# Nanobody replacements against a bacterial DUF4180 domain-containing protein

Target, a DUF4180 domain-containing protein: MGINYNTENKKNFFFVKSHGKGDGLDEVSSYAREIAELCKKQGHCNRLIDETDRQYVMGEVLDLYKLANFFKTLDLSSFHIAIICPPKYIEHIRFLETTANNRGMNIKFFLESSSAEHWLL

Starting nanobody, numbered sequentially along the chain: QVQLVESGGGSVQAGGSLRLSCAASGYTRPTGINAWFRQAPGKGDERVAVIYGNGGSTNYADSVKGRFTISQDNAKNTVYLQMNSLKPEDTALYYCASGVLARQGLFEFNWGQGTQVTVSS

Every structure and binding verdict here comes from a computed prediction of the interface, not from measurement.

## N59T

Is N59T in the binder's CDR2 a help, a hindrance or neither? A large hindrance to predicted binding. N59 rests against target G2 and hydrogen-bonds to target N4 and the I3 backbone. Threonine keeps only the G2 contact, probably because its shorter side chain cannot reach the amide's partners. The starting design remains the incumbent.

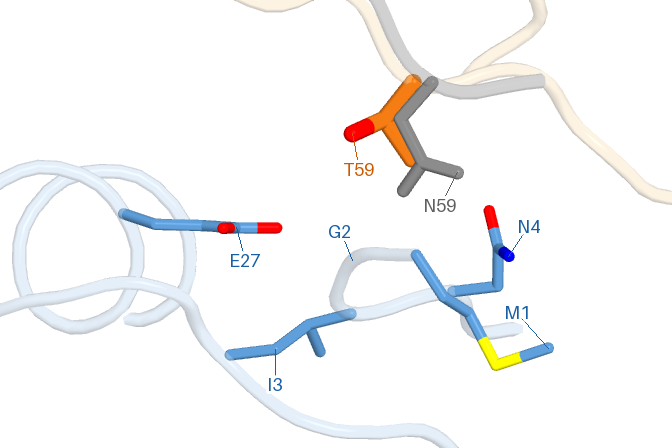
N59T beside target G2, I3 and N4, with the old side chain gray, the new one orange and target residues blue. Dashes in these pictures mark polar contacts in a single prediction; a bond that most other predictions lack is treated as absent in the text.

## F107I

Is binding worse or better with F107I in CDR3? Better, by prediction. F107 lies against target S29 and F70, whereas isoleucine only grazes target R33 and T73. However, neighboring binder L106 gains packing and a backbone hydrogen bond with target R33, so the benefit may come from the loop resettling. This mutant becomes the incumbent.

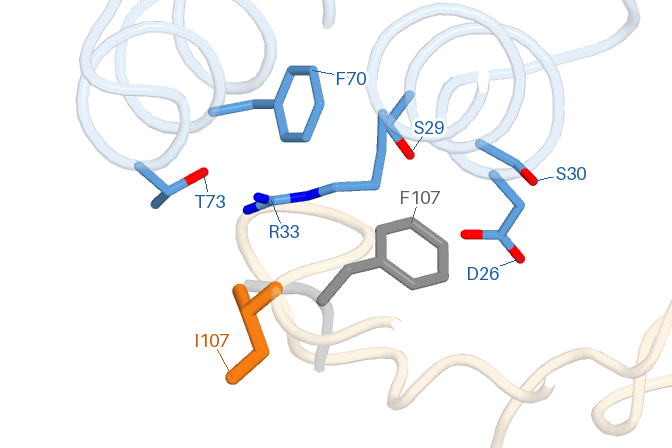
F107I among target S29, R33, F70 and T73.

## Y52T/G105I

How does Y52T/G105I change affinity? It is predicted to lower it sharply. In the incumbent, Y52 of CDR2 leans on target E27, and G105 of CDR3 skims target S29 and F70. The mutant cannot be placed reliably on the target, so contacts cannot show which replacement is responsible. Neither is kept.

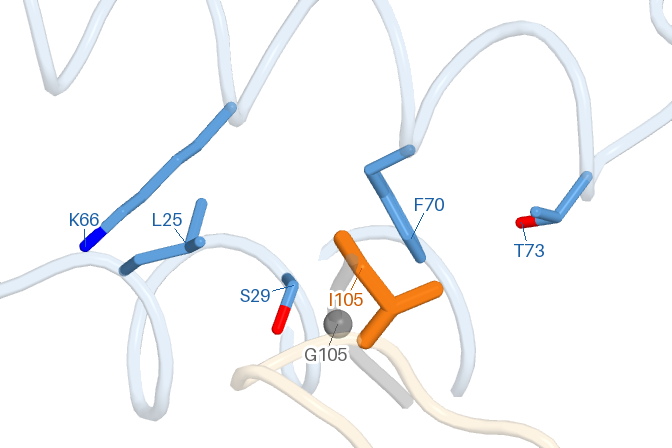
G105I near target S29 and F70, with the mutant laid onto the incumbent's pose.

## F109E

What happens to binding if F109E is introduced in CDR3? Predicted binding decreases greatly. F109 covers target R33, E34 and E37, and the mutant has no dependable docked structure. Glutamate plausibly sacrifices the ring's packing while bringing negative charge to an acidic patch. F109 stays.

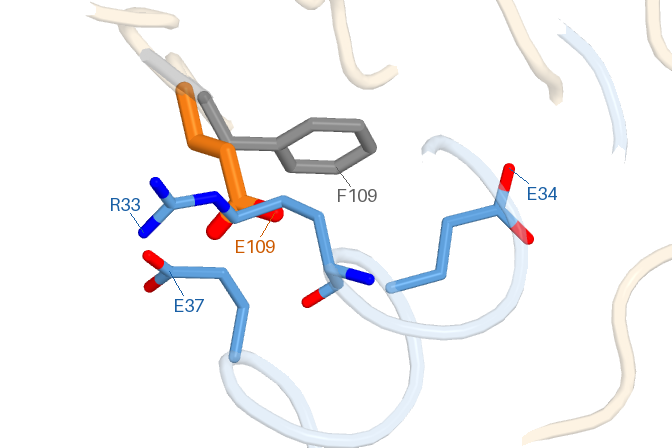
F109E by target R33, E34 and E37, with the mutant superimposed on the incumbent's pose.

## Y52W/L106G

Is binding preserved in the Y52W/L106G mutant? No, it is predicted to be much reduced. In CDR2, tryptophan meets target E27 as tyrosine does. In CDR3, glycine gives up L106's packing against target S30 and R33 and its backbone hydrogen bond to the latter, merely brushing target F70 and T73. That loss may matter, but the replacements are not tested separately. Both are dropped.

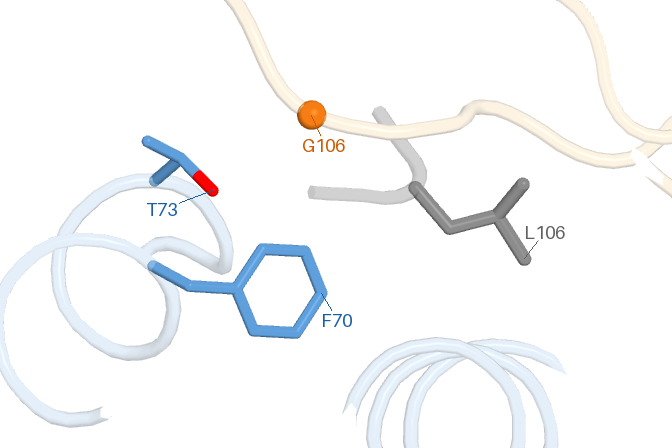
L106G near target F70 and T73, with the old binder laid onto the new pose.

## I33R/G105L

What is the verdict on I33R/G105L: help, hindrance or neither? A help to modelled binding. In CDR1, I33 hardly reaches target S30 and E34, while arginine hydrogen-bonds to S30 and forms salt bridges with target E27 and E34. In CDR3, leucine supplies a hydrophobic side chain against target L25 and F70.

Binder Y52 also gains a hydrogen bond to target E27, and binder Q104 pairs backbones with target D26, though binder D45 loses its bond to target Q42. Charge pairing and nonpolar packing could both contribute, and both replacements enter the incumbent.

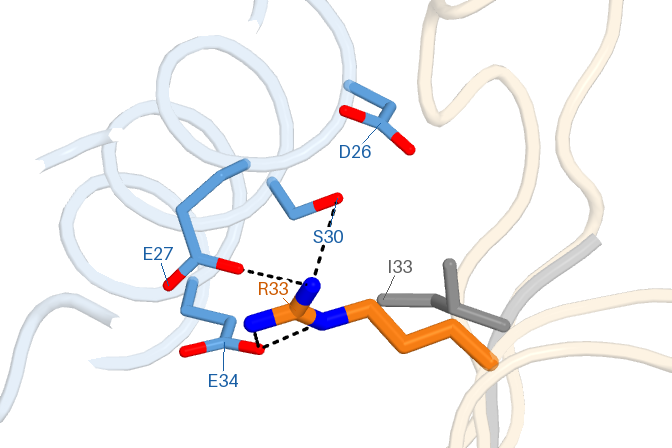
Binder I33R with target E27, S30 and E34.

## E108F

Does E108F in CDR3 make binding worse or better? Far worse, in the prediction. E108 makes only glancing contact with target R33, yet the mutant finds no convincing placement. So faint a contact does not explain so large a loss. The incumbent keeps E108.

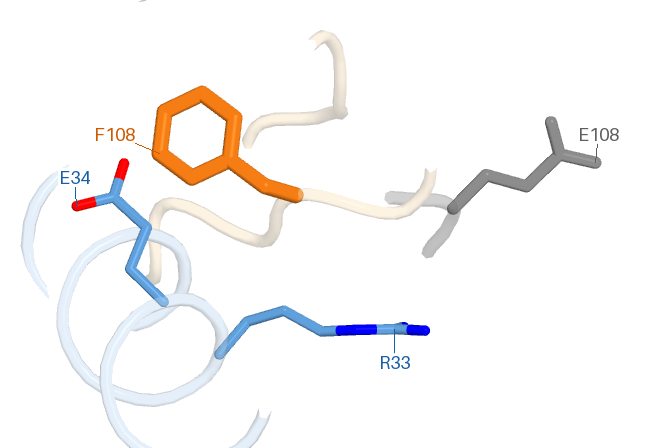
E108F near target R33 and E34, with the mutant overlaid on the incumbent's pose.

## Q104D/L105G

How does affinity respond to Q104D/L105G in CDR3? It is expected to fall steeply. Q104 contacts target L25 and D26, with backbone hydrogen bonds to D26 and S29, while L105 nestles against target L25 and F70. Both new residues only graze F70, and binder R33 loses its salt bridge to target E27. Lost hydrophobic packing or an aspartate near acidic D26 could be responsible. The incumbent stands.

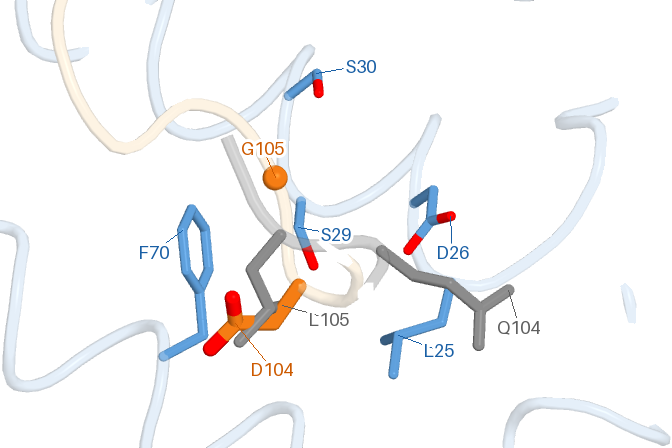
Q104D/L105G beside target L25, D26, S29 and F70.

## L106M/I107W

Suppose L106M/I107W is introduced in CDR3: what happens to binding? Predicted binding increases. I107 offers a backbone hydrogen bond to target R33, whereas tryptophan spreads across target D26, S29, S30 and R33, hydrogen-bonding to S29 and the D26 backbone. Binder residue 106 moves from target S30 and R33 to N69 and K72, and binder Q104 and L105 reach target K66.

This broader coverage seems to outweigh the loss of binder R33's salt bridges. The pair is carried forward, sharing the credit.

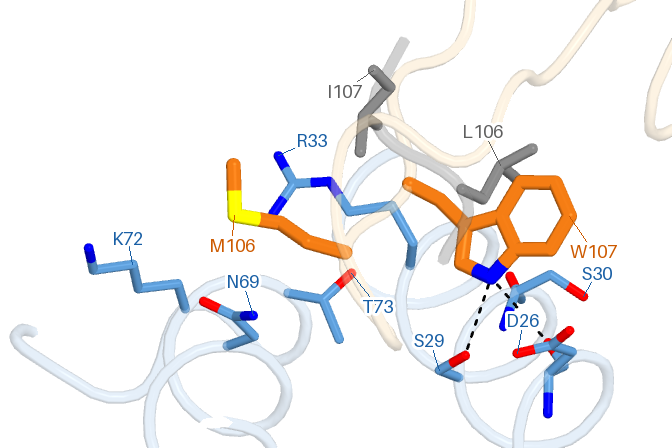
L106M/I107W among target D26, S29, S30, R33, N69 and K72.

## F109P

Does the F109P mutant preserve binding? No, computed binding is greatly reduced. Of the ring's partners, target R33 and E34, proline retains only R33. Elsewhere in CDR3, Q104 leaves target K66, M106 leaves target K72, and W107 loses its hydrogen bond to target D26. Proline's constrained backbone may distort the loop, and F109 is retained.

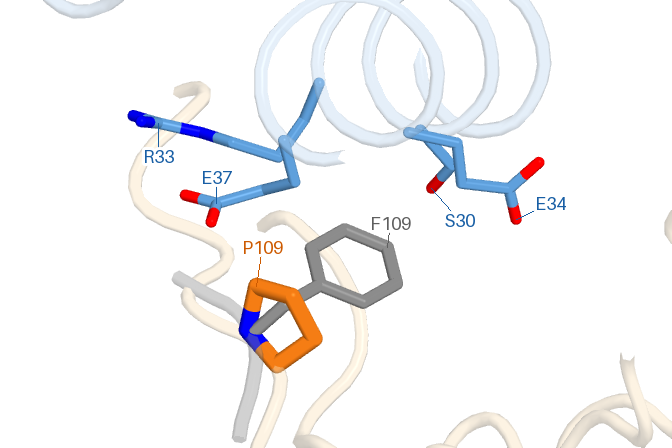
F109P next to target R33, E34 and E37.

## R103F

Does R103F in CDR3 help binding, hinder it or neither? Neither, really, as predicted here. Arginine and phenylalanine both just skim target Y65 and N69, which probably explains why such different chemistry matters so little. The incumbent keeps R103.

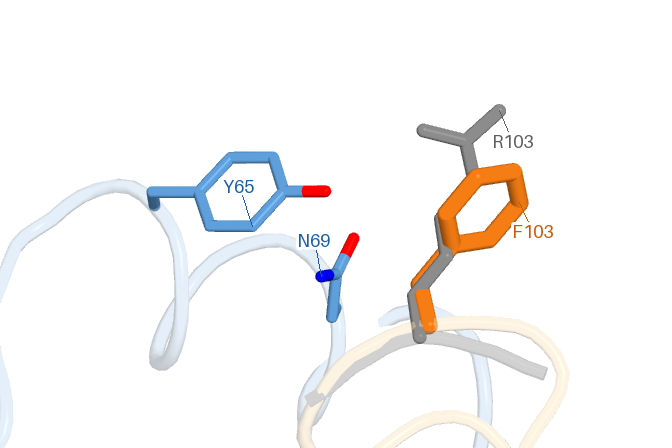
R103F beside target Y65 and N69.

## R33K/W107S

Is binding worse or better with R33K/W107S in the binder? Much worse, by prediction. Lysine keeps arginine's contact with target S30 and trades E27 packing for an E34 salt bridge. Serine holds no lasting contact where tryptophan spans the target helix. Binder M106 shifts onto target S30 and R33, while binder Y52 loses its bond to target E27. Removing the indole is the likelier cause, though this mutant does not isolate it. Neither replacement is kept.

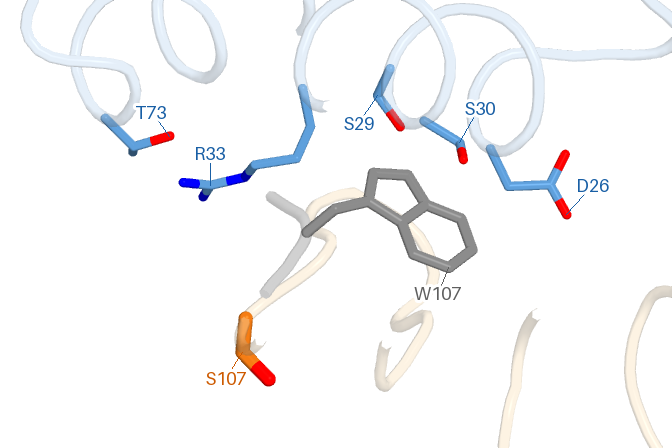
W107S facing target D26, S29, S30 and R33.

## R103L/M106N

What does R103L/M106N in CDR3 do to affinity? It probably leaves predicted affinity about unchanged. Leucine settles against target N69, which arginine only brushes. Asparagine keeps methionine's contact with N69 but loses target K72. Either both changes are minor or they offset each other, and the incumbent stays.

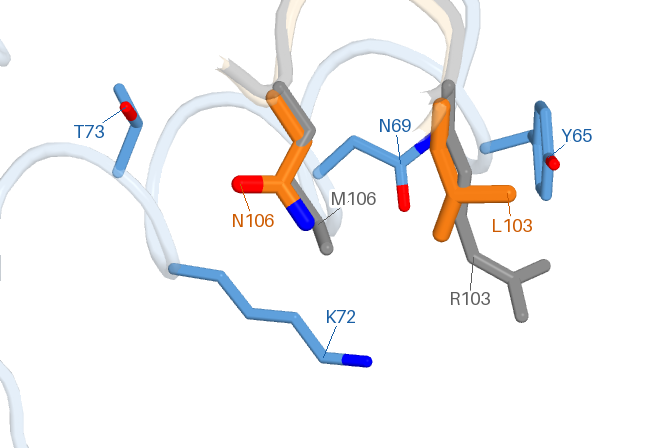
R103L/M106N near target Y65, N69 and K72.

## N59G/L101S

What becomes of binding once N59G/L101S is introduced? Modelled binding decreases sharply. Glycine in CDR2 loses the hydrogen bonds to target I3 and N4, and serine in CDR3 loses L101's light touch on target D26. Binder L105 also slips from target F70 to D26. The result echoes N59T, suggesting that the amide matters, although L101S may contribute. Both are discarded.

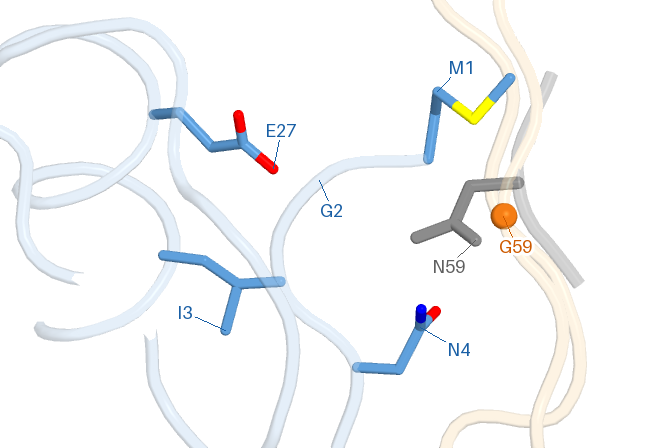
N59G alongside target M1, G2, I3 and N4.

## R33K/W107Y

Is binding preserved when the binder carries R33K/W107Y? No, it is predicted to be reduced. Lysine hydrogen-bonds to target S30 and pairs with target E34, but tyrosine lacks tryptophan's packing and hydrogen bonds, only grazing target R33, F70 and T73. The loss is milder than with R33K/W107S, suggesting that a ring substitutes better than serine. The incumbent is unchanged.

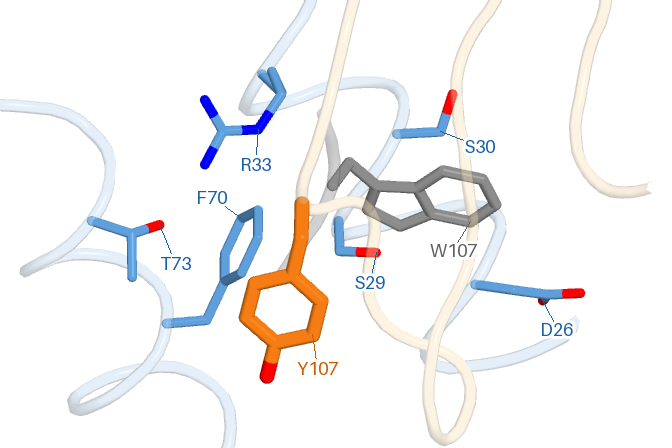
W107Y among target D26, S29, R33, F70 and T73.

## M106T/F109Y

Is M106T/F109Y in CDR3 a help, a hindrance or neither? A hindrance to predicted binding. Threonine gives up methionine's contacts with target N69 and K72 and scarcely reaches T73. Tyrosine keeps the packing against target R33 and E34 and adds a hydrogen bond to E34. The short, branched threonine may cost more than that bond returns, but the hydroxyl could carry its own penalty. Neither is adopted.

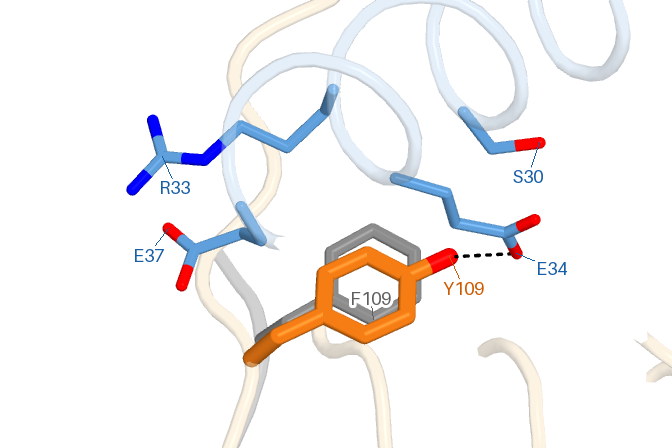
F109Y against target R33, E34 and E37.

## What the target favors

The best design carries I33R/G105L/L106M/F107W and is predicted to bind far better than the start, with a confidently modelled interface.

Final nanobody: QVQLVESGGGSVQAGGSLRLSCAASGYTRPTGRNAWFRQAPGKGDERVAVIYGNGGSTNYADSVKGRFTISQDNAKNTVYLQMNSLKPEDTALYYCASGVLARQLMWEFNWGQGTQVTVSS

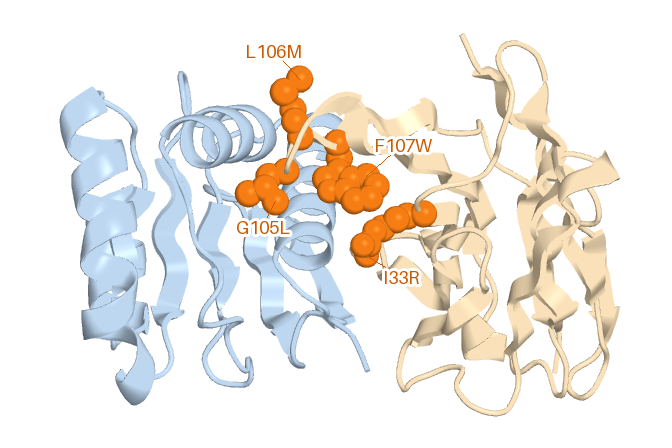
The final complex, with the target pale blue, the binder pale orange and side chains that differ from the start as orange spheres.

The predictions favor a CDR3 that covers the target's helices with substantial side chains: leucine at 105 against target L25 and F70, tryptophan at 107 along target D26 to R33, and phenylalanine at 109 over target R33 and E34. Methionine suits binder position 106, though asparagine is tolerated alongside R103L, and position 103 appears permissive.

Elsewhere, they favor polar partners: binder N59 bonding to target I3 and N4, and binder R33 and Y52 beside target E27. The framework, never varied here, also carries the modelled interface. Its D45 and R47 form salt bridges with target K41 and E34 respectively, and its F37 and W111 lie against target L38.

The predictions disfavor shortening binder N59, placing glutamate or proline at 109, and placing phenylalanine at 108. On the evidence of paired replacements, they also argue against glycine at 105 or 106 and against exchanging W107 for a smaller side chain.